# Tuning a Helical Minibinder Against dUTP Diphosphatase

A phenylalanine on a loop, beside a strand bearing a methionine and a helix rich in arginine and lysine, marked the binding site on this dUTP diphosphatase from the Terrabacteria group. All structures and binding outcomes described here were computed predictions, not measurements made in the lab.

Target sequence: MRGFEKAKDYEELNIELPKRGTRRSAGYDFALIEETIIPAGKIVWGKTGLKAYMTDDEVLFIYPRSSLARKRGLMLSNNVGVVDSDYYGNPDNDGHIMISLYNFTDKEVVLPKGERVAQGIFQKYLIVTDEEEILKERLGGFGSTGN

Starting binder, 63 residues: GPAEQFEEAVRRAKQLKEVILSEGLTKAETRERFQALIKEFTAPIAINFLESYMDYAVEHFAR

Here is the predicted structure of the unmutated complex.
Amino acid sequence: MRGFEKAKDYEELNIELPKRGTRRSAGYDFALIEETIIPAGKIVWGKTGLKAYMTDDEVLFIYPRSSLARKRGLMLSNNVGVVDSDYYGNPDNDGHIMISLYNFTDKEVVLPKGERVAQGIFQKYLIVTDEEEILKERLGGFGSTGN
Amino acid sequence: GPAEQFEEAVRRAKQLKEVILSEGLTKAETRERFQALIKEFTAPIAINFLESYMDYAVEHFAR
Repeated sequence: MRGFEKAKDYEELNIELPKRGTRRSAGYDFALIEETIIPAGKIVWGKTGLKAYMTDDEVLFIYPRSSLARKRGLMLSNNVGVVDSDYYGNPDNDGHIMISLYNFTDKEVVLPKGERVAQGIFQKYLIVTDEEEILKERLGGFGSTGN
Repeated sequence: GPAEQFEEAVRRAKQLKEVILSEGLTKAETRERFQALIKEFTAPIAINFLESYMDYAVEHFAR
């Protein structure tokens, strides 16, 4: 009912699917599929090459790994990433999960291929009790949901 | 607003970095200084930035 797959454009790469760090931790580690250079004070979107599927009542939250700020001087520019269930198979990018990395230091940061930078946690979510029917479908790329 | 708080947080963090280096603050002193600074802010983006910067500063600038 939930899991990870290679995004379409990255099927030929040897990408290891995310794992939890220990059998009782909740977070699945996301690694970068290529060397990623983040200039001082800039935001760069790191590629994971992965998409996630889940049931309609679930969401995947993306958090930084605990070492990201301490060791690398990076943070997620959006604090917490939100991956909706309907992002899977998105027409623009197939649901490709990218990590928004802000370099708050005064030096360039170079992350090697395979660096684990974020962790994902699946959760069930609740909606308001008297919600009106929503017919609008997701259109557009990563992190885009129109009004 | 939040953007103004974030900009101020960045300015204050850089100022505190200079104090850490010039005065040779320990890891504990550095953490205490950032924890006090964080209390001056209410916007989540500013607070999250300062917490992240504190972890970096304790690791890389503190004695």

The binder's third helix lay across the target's Phe104, Met75, Asn79 and Arg70, while Phe6 and Lys17 on its first helix met the target's Tyr102 and Asp106. Each round mutated the reference, meaning the best binder so far, and was compared with it.

## 1. S52A/F61Y

S52A/F61Y ranked higher and became the reference. The binder's Ser52 had rested against the target's Phe104, and alanine reached Met75 too, plausibly suiting these nonpolar neighbors better than a hydroxyl. Position 61 made no lasting contact either way, but the pairing left the credit unassigned.

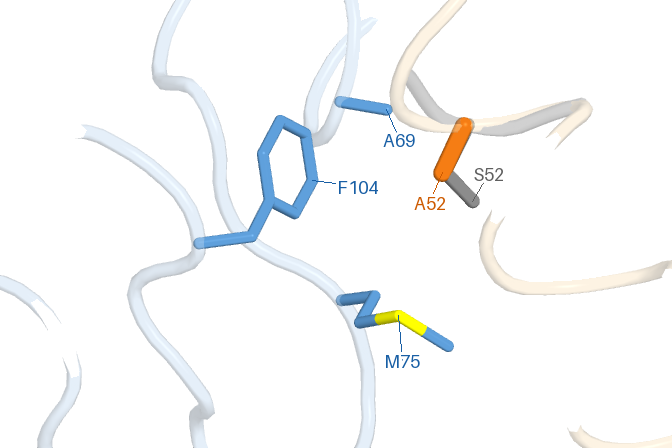
S52A near the target's Ala69, Met75 and Phe104, with the old side chain gray, the new one orange and target residues blue. Each close-up shows one of several predicted models, with close polar atoms joined by dashes; only those that persist from model to model count as bonds in the text.

## 2. Y53T/E59W

Computed binding went down sharply with Y53T/E59W. The binder's Tyr53 had leaned on the target's Phe104, which threonine only grazed. Trp59 stayed against the target's Arg70 but lacked glutamate's complementary charge. Either loss could have mattered.

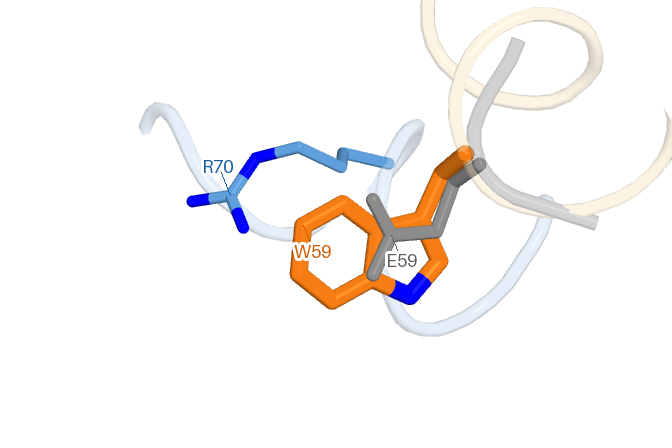
E59W beside the target's Arg70.

## 3. Y53F/H60R

Y53F/H60R was disfavored by the calculation. Phe53 kept the contact with the target's Phe104, while the hydrogen bond from binder position 60 moved from the backbone of the target's Arg70 to that of Lys71. Arginine may have been unwelcome beside these positive residues, though the missing tyrosine hydroxyl was also a candidate.

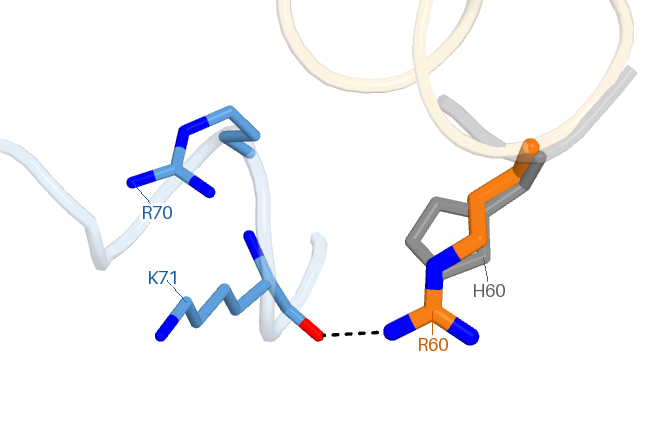
H60R with the target's Arg70 and Lys71.

## 4. Y53W/E59D

Y53W/E59D ranked far lower. Trp53 still met the target's Phe104, Asp59 formed a salt bridge with its Arg70, and the binder's His60 gained contact with its Lys71. These apparent gains did not explain the result.

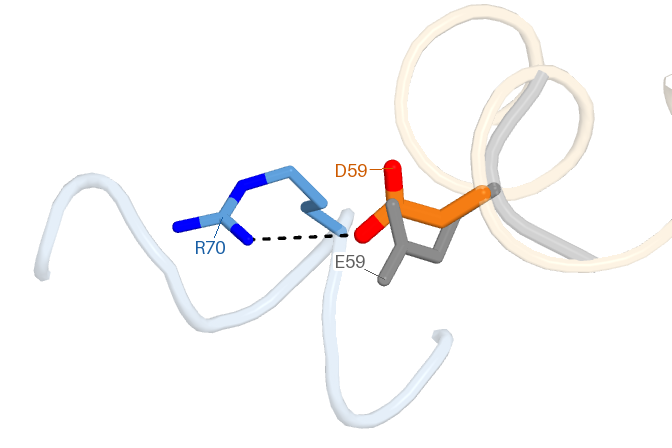
E59D next to the target's Arg70.

## 5. Y53W

Alone, Y53W was computed to be unfavorable. Like tyrosine, tryptophan lay against the target's Phe104, so the larger ring perhaps fitted less well. The drop was smaller than in round 4, suggesting that E59D had added a cost there.

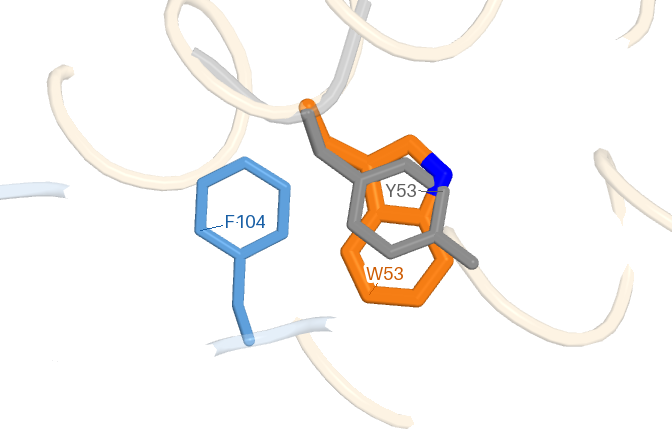
Y53W alongside the target's Phe104.

## 6. A52M/H60W

With A52M/H60W, computed binding went down. Met52 added the target's Ala69 to its contacts with Met75 and Phe104. Trp60 preserved the hydrogen bond to the target's Arg70 backbone, and the binder's Glu59 gained a salt bridge to that arginine. Added bulk might have been responsible, but the contacts showed no defect.

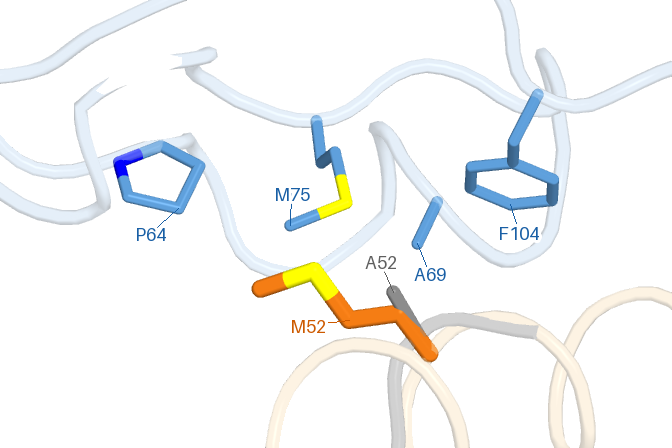
A52M among the target's Pro64, Ala69, Met75 and Phe104.

## 7. I45R/Y56R

I45R/Y56R was strongly disfavored by the calculation, and the binder could not be placed reliably. Its Ile45 had only brushed the target's Ser77 and Asn79, whereas its Tyr56 had nestled among Arg72, Gly73, Phe104 and Thr105. Losing that broad ring contact seemed the likelier cause.

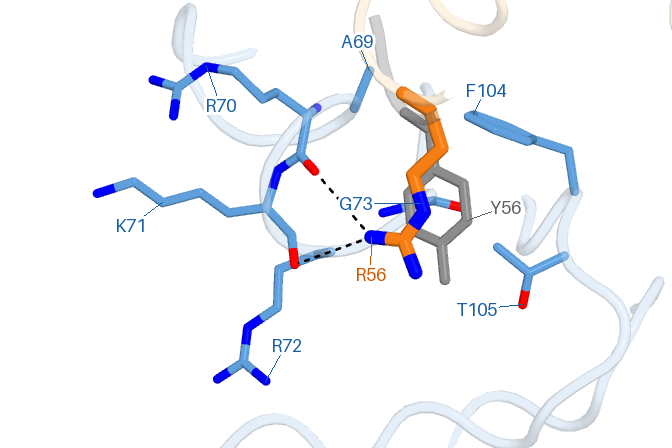
Y56R with the target's Ala69 through Gly73, Phe104 and Thr105.

## 8. F49L

F49L was computed to be favorable and was carried forward. The binder's Phe49 had touched the target's Met75, Tyr102 and Phe104. Leucine gave up Tyr102, and the binder's Ala52 lost Met75. Since contacts were lost, the gain may have reflected an easier fit for a smaller hydrophobic side chain.

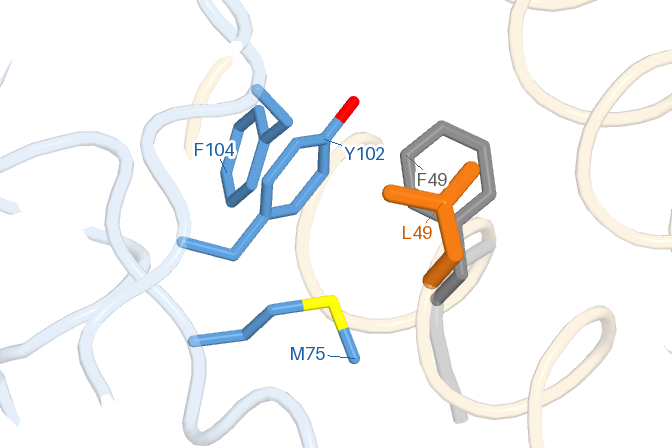
F49L amid the target's Met75, Tyr102 and Phe104.

## 9. S22A/E51R

S22A/E51R left computed binding essentially unchanged, so the reference stayed. Neither binder position engaged the target steadily before or after, which probably explained why even a charge reversal went unnoticed.

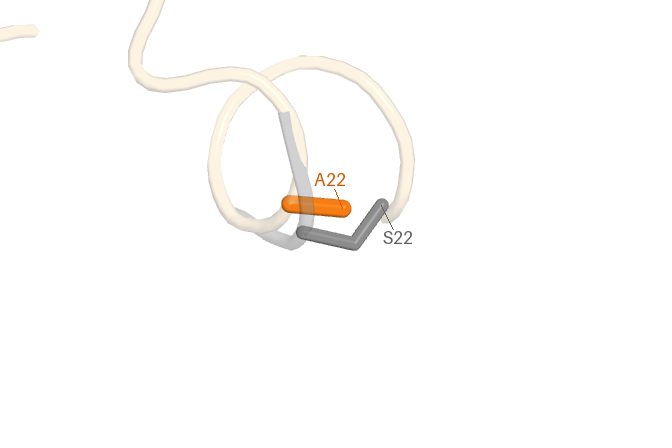
S22A, with no target residue near enough to draw.

## 10. F6Y/D55E

F6Y/D55E ranked much lower. Tyr6 retained phenylalanine's contact with the target's Tyr102 and added a hydrogen bond. Glu55, like aspartate, lay against the target's Arg70, and the binder's Ala52 regained Met75. The contacts offered no explanation for so large a drop from two conservative mutations.

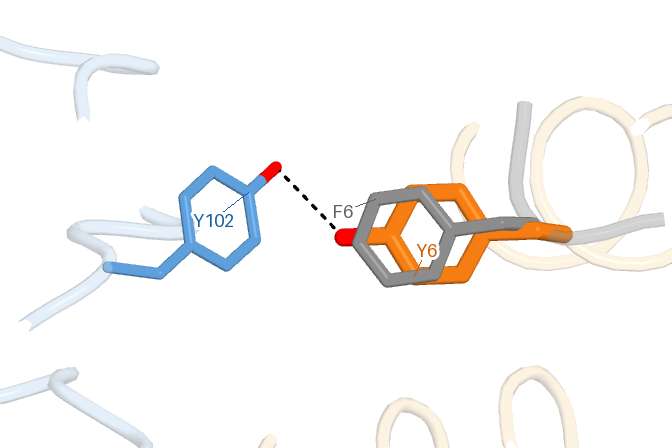
F6Y beside the target's Tyr102.

## 11. F6V/E59D

The calculation disfavored F6V/E59D. Valine no longer held the target's Tyr102, and the binder's Leu49 lost the target's Phe104. Asp59 remained against the target's Arg70, while the binder's His60 picked up Lys71. Thinner hydrophobic packing was a plausible cause, although E59D had already fallen under suspicion.

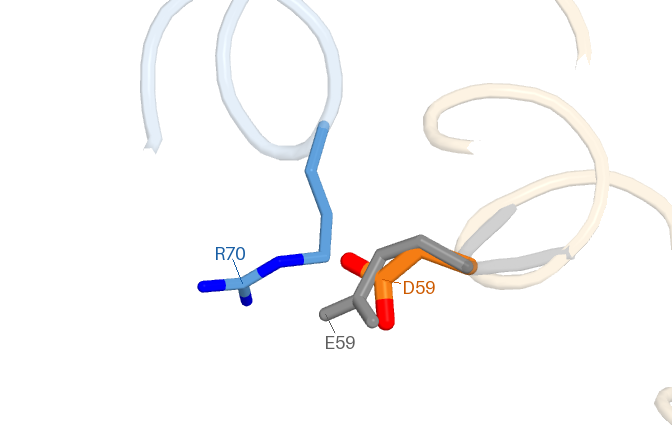
E59D near the target's Arg70.

## 12. A52W/Y56A

Computed binding went down steeply for A52W/Y56A, and no trustworthy binding arrangement emerged. The pair removed the binder's ring from the target's Ala69, Arg72, Gly73, Phe104 and Thr105, and put a large ring where alanine had met Phe104. Bulk one helical turn away apparently could not substitute for Tyr56.

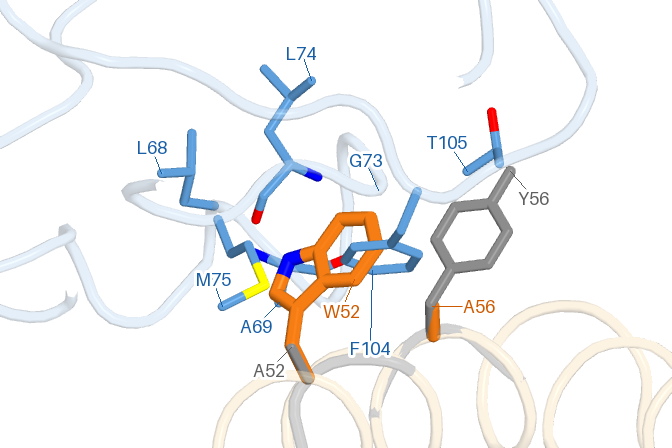
A52W/Y56A laid onto the earlier design's pose, near target residues including Ala69, Gly73, Met75 and Phe104.

## 13. F6Q/Y56P

F6Q/Y56P was computed to be highly unfavorable, leaving the binder's position uncertain. It removed both the ring facing the target's Tyr102 and the ring between its Gly73 and Phe104. Proline, lacking a backbone amide hydrogen, may also have distorted the binder's helix.

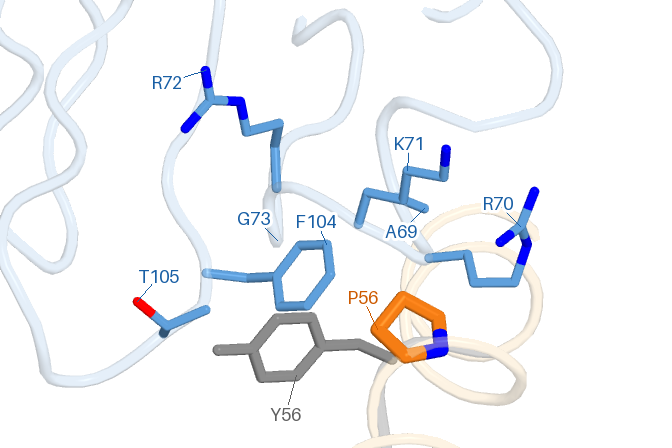
Y56P laid onto the earlier design's pose, with the target's Ala69 through Gly73, Phe104 and Thr105.

## 14. Y56R

By itself, Y56R ranked far lower. Arginine hydrogen-bonded to the backbone of the target's Arg70 and Lys71 and still touched Gly73 and Phe104, but lost Ala69, Arg72 and Thr105. A flexible cation in positive surroundings seemed a poor replacement for a broad ring, consistent with every earlier loss of Tyr56.

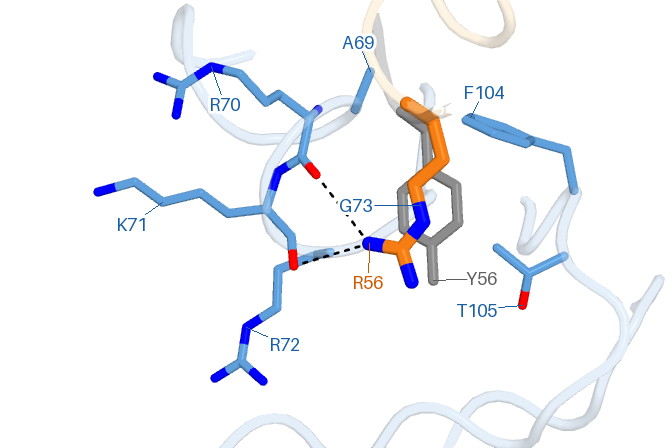
Y56R among the target's Ala69 through Gly73, Phe104 and Thr105.

## 15. A52P

Computed binding went down with A52P. Proline maintained alanine's contact with the target's Phe104, but the binder's Asn48 lost its hydrogen bond to the target's Asn79. Residue 52 normally donates a helical hydrogen bond to residue 48, so proline probably disturbed that turn.

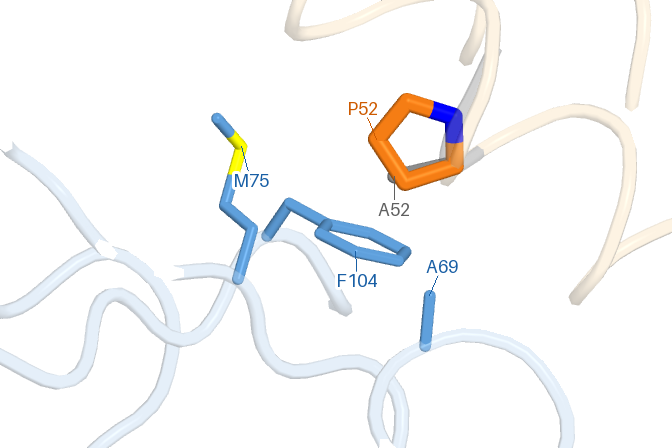
A52P near the target's Ala69, Met75 and Phe104.

## 16. Y61Q

Y61Q ranked lower. Neither side chain touched the target consistently, so contacts could not account for this. An aromatic ring here might have supported the binder's own fold, a reason not to credit round 1 to S52A alone.

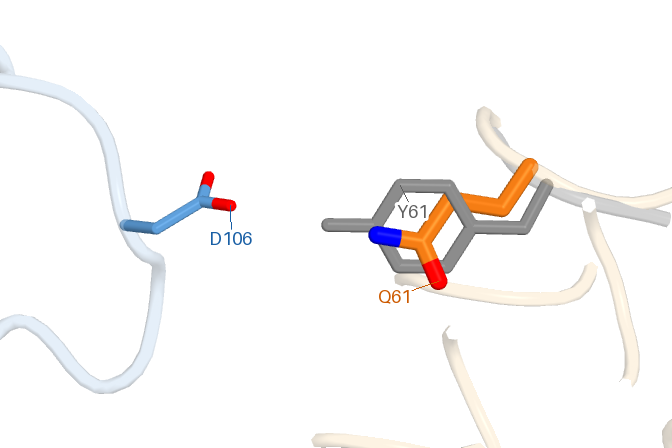
Y61Q with the target's Asp106.

## 17. I45L/N48T

I45L/N48T was favored by the calculation and became the reference. Where isoleucine had skimmed the target's Met75, Ser77 and Asn79, leucine settled against Met75 and Asn79. Thr48 preserved asparagine's contacts with both, including the hydrogen bond to Asn79. Leucine's closer fit was the visible difference, though neither mutation was tested alone.

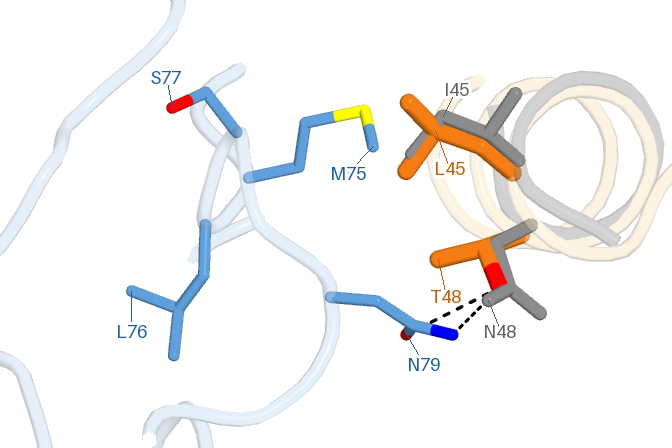
I45L/N48T beside the target's Met75, Leu76, Ser77 and Asn79.

## 18. K17E

K17E was computed to be unfavorable. The binder's Lys17 had formed a salt bridge with the target's Asp106, while glutamate found no stable partner. Turning an attraction into a pairing of like charges was the natural explanation.

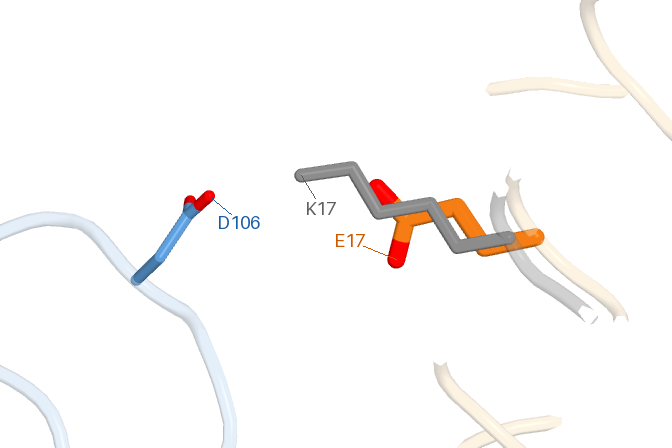
K17E and the target's Asp106.

## 19. F6E

F6E sent computed binding down sharply. Glutamate lost the target's Tyr102, and the binder's third helix loosened too: Leu45 left the target's Met75, Leu49 left its Phe104, and Thr48 lost the hydrogen bond to its Asn79. Leu49 had also slipped in the variant carrying F6V, suggesting that Phe6 braced the neighboring interface.

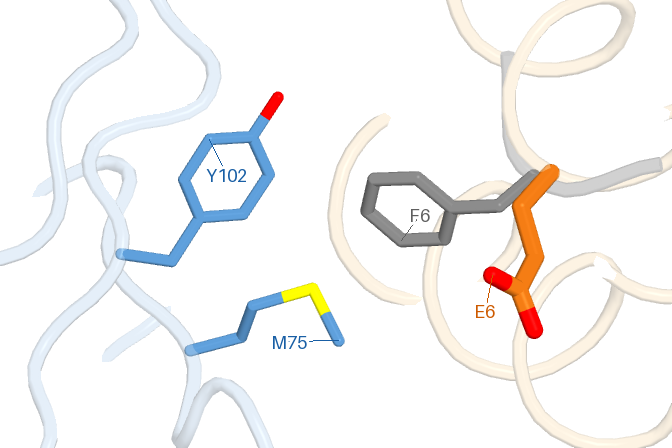
F6E near the target's Met75 and Tyr102.

## What the predictions favored

The best design came from round 17 and carried I45L/N48T/F49L/S52A/F61Y. It ranked far higher than the start, with a confidently predicted interface.

Final binder: GPAEQFEEAVRRAKQLKEVILSEGLTKAETRERFQALIKEFTAPLAITLLEAYMDYAVEHYAR

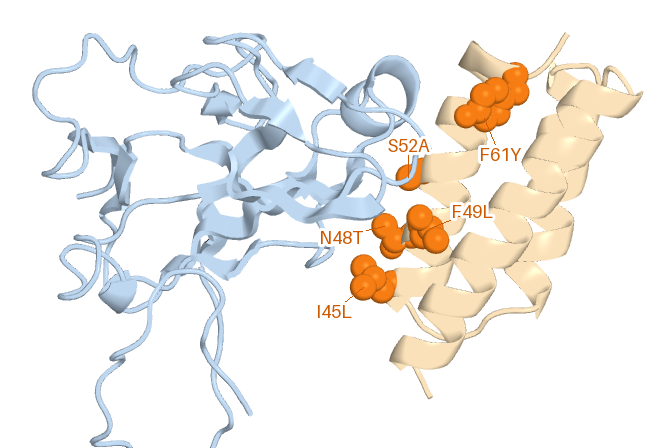
The final complex, with the target pale blue, the binder pale orange and side chains differing from the start as orange spheres.

The predictions favored tyrosines at binder positions 53 and 56 against the target's Phe104, with Tyr56 also reaching the region from Ala69 to Gly73, and phenylalanine at binder position 6 against the target's Tyr102. Around the target's Met75, Asn79 and Phe104, the preferred binder had modest side chains: Leu45, Leu49, Ala52 and a hydrogen-bonding Thr48. Of these, only Leu49 was shown to help by itself.

At the edges, the binder retained Lys17 opposite the target's Asp106, acidic Asp55 and Glu59 against its Arg70, and His60 bonded to that arginine's backbone. Tyr61 was preferred to glutamine despite making no steady contact.

On the binder, the calculations argued against replacing Tyr56, negative charge at 6 or 17, proline at 52 and tryptophan at 53. Extra bulk at 52 and changes to 55, 59 or 60 were also suspect, though tested only in pairs. Several disfavored variants gained a hydrogen bond or salt bridge, so the predictions appeared to reward a well-fitted hydrophobic patch more than additional polar contacts.